# Side-chain swaps in a minibinder for an enediyne biosynthesis thioesterase

The target is an enediyne biosynthesis thioesterase from Bacteroidota.

Target sequence: MPIINTNEGAYYEYRFVTSFEETNVVGNIYFANYAVWQGKCREMFLYEYCPDIIEEIKNGLHLITLDLSIQYIGQLFAFNKVVMKMYMEAQSVSRILMRFEYYLEQDGNLTLVCKGHQATAAMREINGMMISTHFPESMMDIEGLLAGA

Starting binder: SNLPQRITIEMNFEILGVPLTMNALWERDDFGEPSLDLTIEGEGFSLDAWIEDGEVVLDIEYRGREYERAFPVDDDFFKVNERILEIVKEVIAN

This is the structural model for those sequences.
Amino acid sequence: MPIINTNEGAYYEYRFVTSFEETNVVGNIYFANYAVWQGKCREMFLYEYCPDIIEEIKNGLHLITLDLSIQYIGQLFAFNKVVMKMYMEAQSVSRILMRFEYYLEQDGNLTLVCKGHQATAAMREINGMMISTHFPESMMDIEGLLAGA
Amino acid sequence: SNLPQRITIEMNFEILGVPLTMNALWERDDFGEPSLDLTIEGEGFSLDAWIEDGEVVLDIEYRGREYERAFPVDDDFFKVNERILEIVKEVIAN
Repeated sequence: MPIINTNEGAYYEYRFVTSFEETNVVGNIYFANYAVWQGKCREMFLYEYCPDIIEEIKNGLHLITLDLSIQYIGQLFAFNKVVMKMYMEAQSVSRILMRFEYYLEQDGNLTLVCKGHQATAAMREINGMMISTHFPESMMDIEGLLAGA
Repeated sequence: SNLPQRITIEMNFEILGVPLTMNALWERDDFGEPSLDLTIEGEGFSLDAWIEDGEVVLDIEYRGREYERAFPVDDDFFKVNERILEIVKEVIAN
């Protein structure tokens, strides 16, 4: 899905339609799914723009979520069109901080329904222990793709 | 595991016609032990939740009545949160 450049920064846009599988008995989207969607959005971005990181994950790189925040503003229901925007807020050799905005799309209009953040660390297992490590050099190039968040 | 070390929640919601606001902070210490600082506020409603001795402890006030509840902590905050919201619904329904 595209990277969108604006005067206020660049973001990765991820679009999907919700389903009954994601709802609770009341009919609204179950709260835990909002966290799952952050992970999905991140992984789809990495798959599309950062193949070196995907190959490193297959070779033992772990992406560990350190911090997760969610601010629920409005509800979602089954068969809602969701637009997620992911911004790179901060980056180091071993950690990234992403900011998320979740929109409901209706009749070509976007309504903000949720905000979130996720801090993720690069780690490897050495002798049974998870040790902090550096992201591949290609991750530094990602900063240029999503700069200005 | 993909369980976060720190989770921060702000939620505005409604249970049985009662508007509520949740603020929650879930963290793990250096030994992996979770802590919780969770509040829910509304008109005539207040709740505080924390972890003590392997249990999530709830102190609730609604319409001048006090309720105390506890349940075993789960490693997944979202399961803990779901349980808290079920208890809130039970208290308001009475």

Every structure and every change in binding described here is a computed prediction rather than a measurement.

## M11V

What happens when M11V puts a shorter, branched side chain in the binder's first strand?

Prediction: The variant scores below the starting design, which remains the reference. M11 lies against target F31 and Y72, whereas valine keeps only Y72. Binder M22 gains contact with F31, apparently without making up the loss.

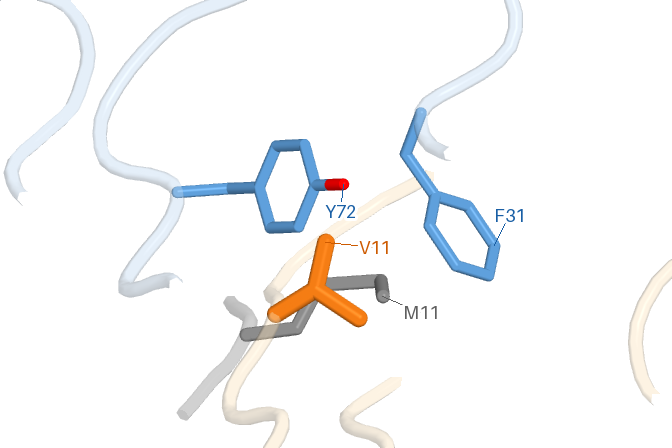
M11V beside target F31 and Y72, with the old side chain gray, the new one orange and target residues blue. Each close-up shows one of several predicted models, with close polar atoms joined by dashes; the text follows the consensus of the predictions, so the two can differ.

## E82D

Does shortening an acid in the binder's first helix, with E82D, matter?

Prediction: It scores about level with the reference. Both acids rest against target Y30 and hydrogen-bond to it, so glutamate's extra reach seems dispensable. E82 stays.

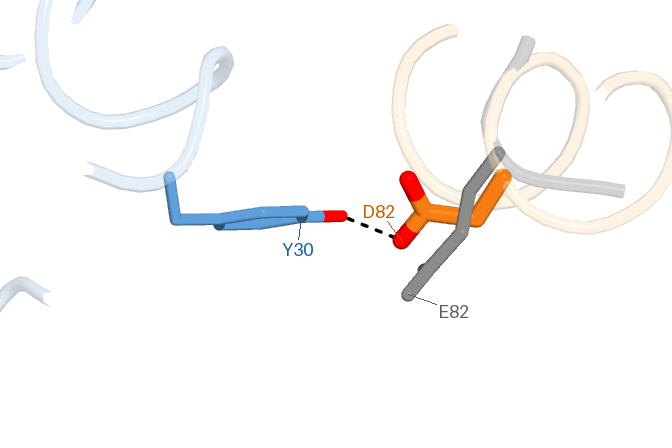
E82D next to target Y30.

## F78W

How does a larger aromatic ring fare in the same helix, with F78W?

Prediction: The calculation favors this swap, and the variant becomes the reference. Phenylalanine contacts target A32, A35, L68 and I70. Tryptophan trades L68 for F31 and keeps the others, so its broader ring may cover this hydrophobic patch better.

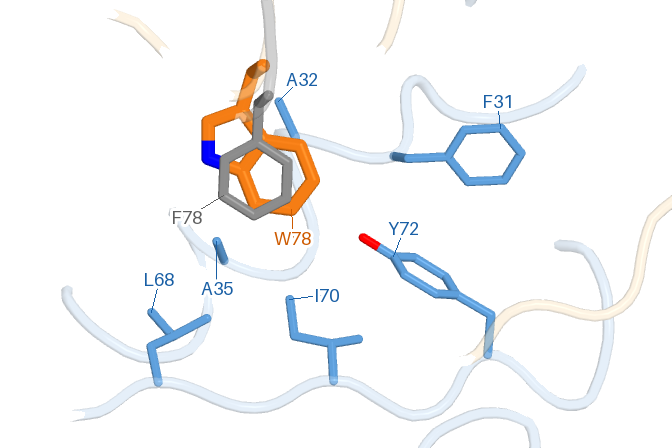
F78W among target F31, A32, A35, L68, I70 and Y72.

## P4M

What does P4M do in the loop leading into the binder's first strand?

Prediction: The score is essentially unchanged, and the swap is set aside. Proline only grazes target L66, and methionine only grazes T65 and L66. The flexible side chain seems to find no snug seat.

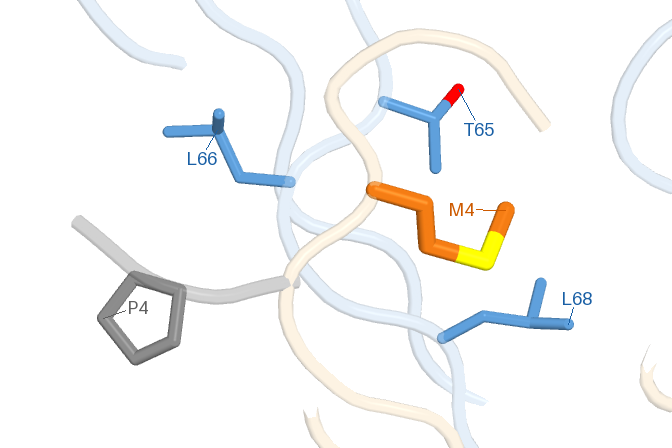
P4M near target T65, L66 and L68, with the old binder laid onto the new pose.

## R6Y and I9F

Suppose the first strand takes two aromatic rings, R6Y and I9F: what follows?

Prediction: The pair scores far below the reference and is dropped. R6 forms a salt bridge with target D67 and backbone hydrogen bonds with L66 and L68, while binder I9 sits against target I70 and Y72. The variant cannot be placed reliably, so its contacts are unknown. Lost charge pairing and crowding are both plausible causes.

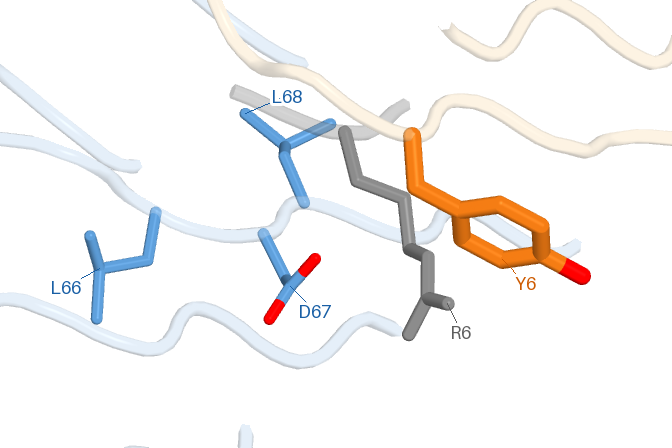
R6Y with target L66, D67 and L68.

## Q5V and I7A

What comes of combining Q5V in the loop with I7A in the strand?

Prediction: This variant is disfavored, and the reference stands. Q5 brushes target T65 and L66, while valine makes backbone hydrogen bonds to both and leans on L66. Binder position 7 skims target L68 before and after. These contacts do not explain the decline, though alanine's weaker preference for strands could contribute.

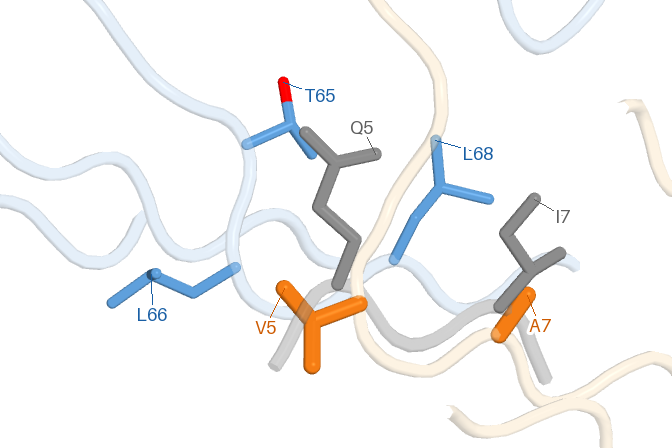
Q5V and I7A alongside target T65, L66 and L68.

## T8L

Does replacing a polar strand residue with a hydrophobic one, T8L, change anything?

Prediction: The calculation has no real preference, so T8 stays. Either residue touches target S69 and hydrogen-bonds through its backbone to L68 and I70. Such strand pairing uses main-chain atoms, which probably explains the tolerance.

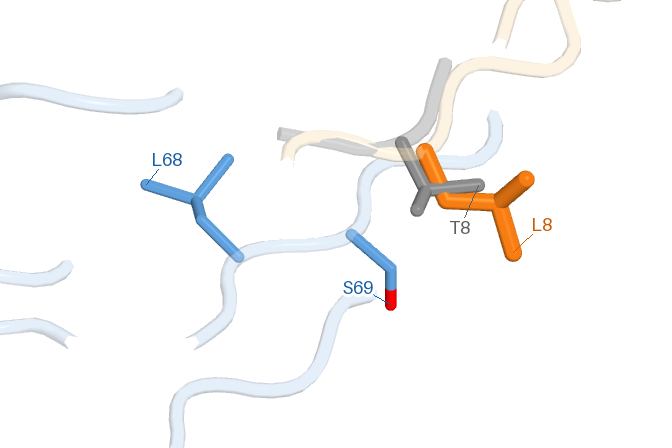
T8L beside target L68 and S69.

## L85M

Where does L85M, an unbranched replacement in the first helix, land?

Prediction: It scores roughly even with the reference and is not retained. Leucine nestles against target F31, and methionine makes only glancing contact. That loosening appears to cost little.

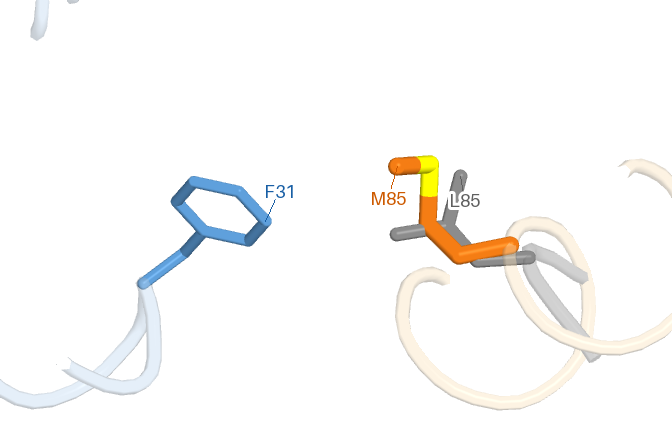
L85M near target F31.

## E10P

And what if E10P puts proline in the first strand?

Prediction: The swap is strongly disfavored, so E10 remains. Glutamate lies against target Q71 and pairs its backbone with I70 and Y72, but the variant yields no trustworthy bound arrangement. Proline lacks an amide hydrogen and restricts the backbone, so it probably disrupts the pairing.

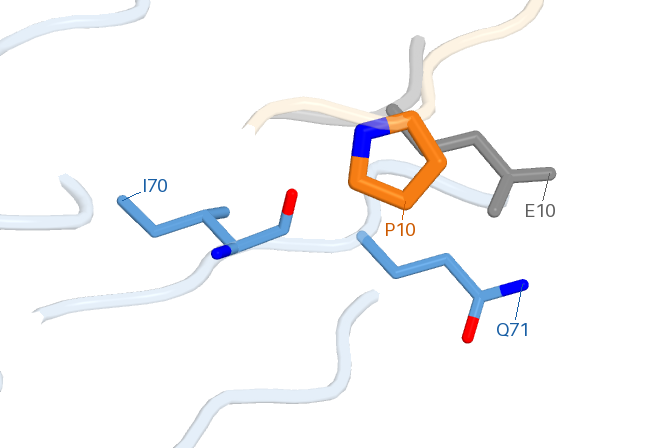
E10P by target I70 and Q71, with the variant laid onto the earlier design's pose.

## P4I and Q5R

How do the neighboring loop swaps P4I and Q5R fare together?

Prediction: They score above the reference, and both are carried forward with F78W. The old residues make only faint contact around target T65 and L66. Now I4 settles against target T65 and L68, and R5 forms a backbone hydrogen bond with L66. The loop seems better seated, although neither swap can be credited alone.

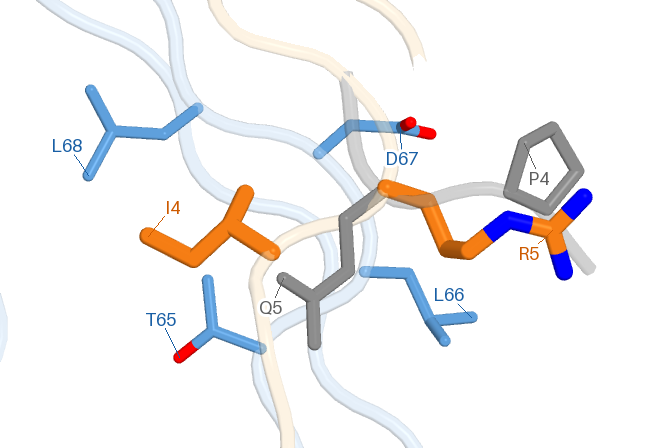
P4I and Q5R along target T65, L66, D67 and L68, with the old binder laid onto the new pose.

## E82Y

What does exchanging the helix acid for an aromatic ring, E82Y, bring?

Prediction: The variant is neither favored nor disfavored, and E82 is kept. Both glutamate and tyrosine lie against target Y30, and the ring finds no additional partner.

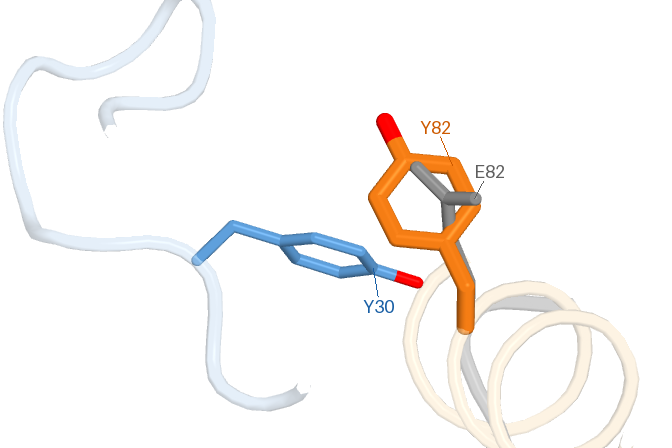
E82Y beside target Y30.

## I9A and E10Y

What if one strand residue shrinks while the next grows, as in I9A with E10Y?

Prediction: The combination scores below the reference and is left behind. I9 presses against target I70 and Y72, but alanine hardly reaches I70. Binder T8 also loses its contact with target S69. Y10 preserves glutamate's backbone bonds and its contact with target Q71, which points toward lost hydrophobic packing at binder position 9 without isolating it.

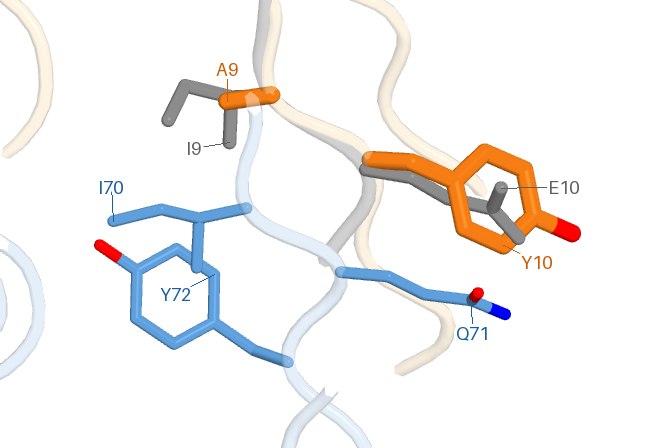
I9A and E10Y with target I70, Q71 and Y72.

## M11S

How is a small polar side chain received in the strand, with M11S?

Prediction: It scores on a par with the reference, which keeps M11. Serine retains methionine's contacts with target F31 and Y72, and binder F13 and M22 now meet F31 too. Their arrival may offset the hydrophobic surface given up.

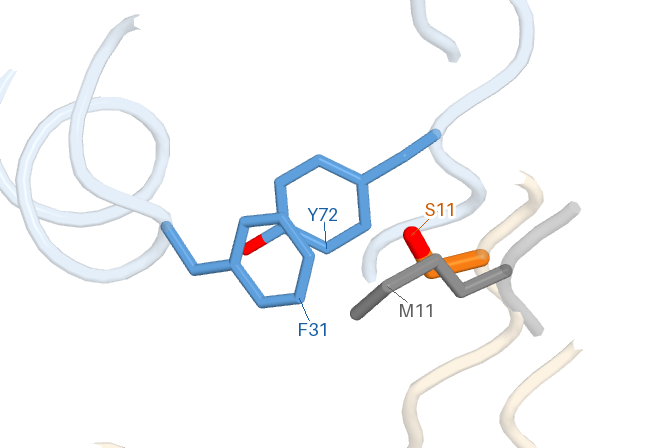
M11S next to target F31 and Y72.

## I7W and I9V

What results from redistributing bulk along the strand with I7W and I9V?

Prediction: The calculation heavily disfavors the pair, and neither swap is kept. Where I7 just brushes target L68, tryptophan engages both L68 and A35. Valine holds target Y72 but loses isoleucine's contact with I70. That gap, or strain from fitting the large ring, could be responsible, though the contacts alone do not explain so large a drop.

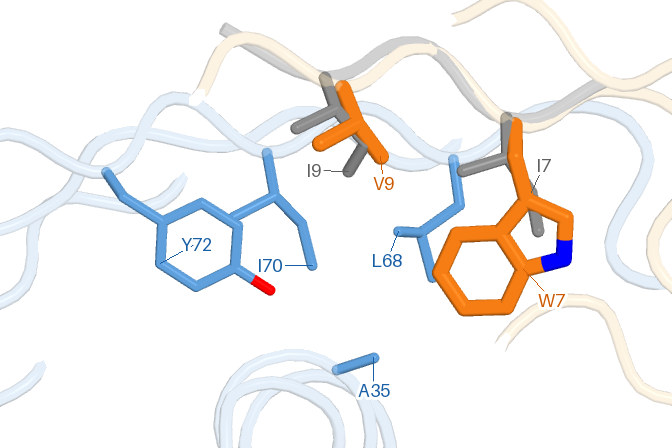
I7W and I9V among target A35, L68, I70 and Y72.

## M11A

What about trimming the strand methionine to a methyl group, with M11A?

Prediction: This variant scores above the reference and replaces it. Like methionine, alanine contacts target F31 and Y72, and binder F13 and M22 join in against F31. A small residue plausibly lets these neighbors close around the ring. Serine allows the same contacts but may pay for burying a hydroxyl, while branched valine loses F31 and does not bring in F13.

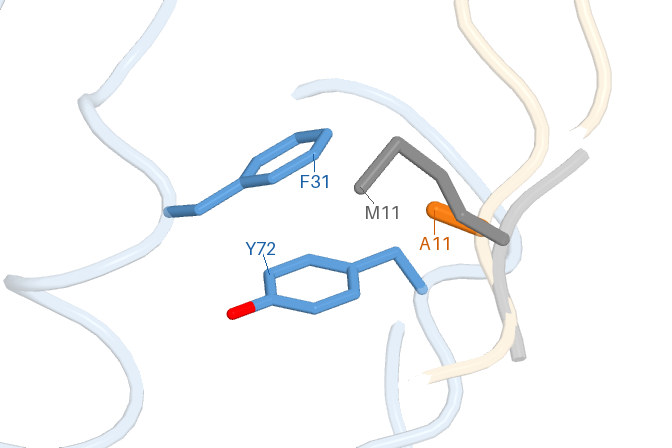
M11A with target F31 and Y72.

## E10N and E82K

Does removing two negative charges, through E10N in the strand and E82K in the helix, shift the result?

Prediction: The variant scores about the same as the reference and is not adopted. N10 maintains the backbone bonds to target I70 and Y72 and the contact with Q71. Like E82, K82 touches and hydrogen-bonds to target Y30, now through a bond involving backbone, and binder N81 gains a hydrogen bond to Y30. Neither acid appears essential.

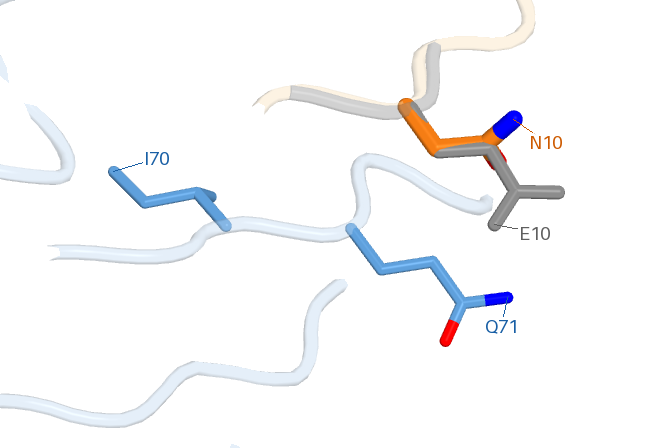
E10N beside target I70 and Q71.

## P4I, Q5R, M11A and F78W together

The best design overall carries these four swaps. It scores far above the start, and its interface is predicted with confidence.

Final binder: SNLIRRITIEANFEILGVPLTMNALWERDDFGEPSLDLTIEGEGFSLDAWIEDGEVVLDIEYRGREYERAFPVDDDFWKVNERILEIVKEVIAN

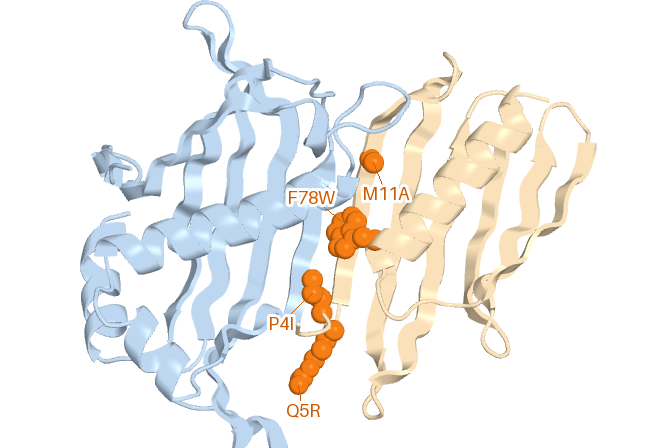
The whole final complex, with the target pale blue, the binder pale orange and side chains that differ from the start as orange spheres.

What, then, does this target want from a binder? The predictions favor an intact backbone pairing, in which binder residues 5, 6, 8, 10 and 12 hydrogen-bond along target L66, L68, I70 and Y72. Around it they favor hydrophobic side chains of well-matched size: isoleucine at binder position 9 against target I70 and Y72, tryptophan at 78 over target F31, A32, A35 and I70, and alanine at 11, where it seems to leave room for binder F13 and M22 to reach target F31. In the binder's loop, I4 and R5 are favored as a pair.

Binder positions 8, 82 and 85 tolerate the swaps tried, and position 10 accepts asparagine alongside E82K. The predictions argue against proline at 10 and valine at 11. They also favor leaving R6, I7 and I9 alone, since every variant that alters them scores lower, although those swaps are only tested in pairs.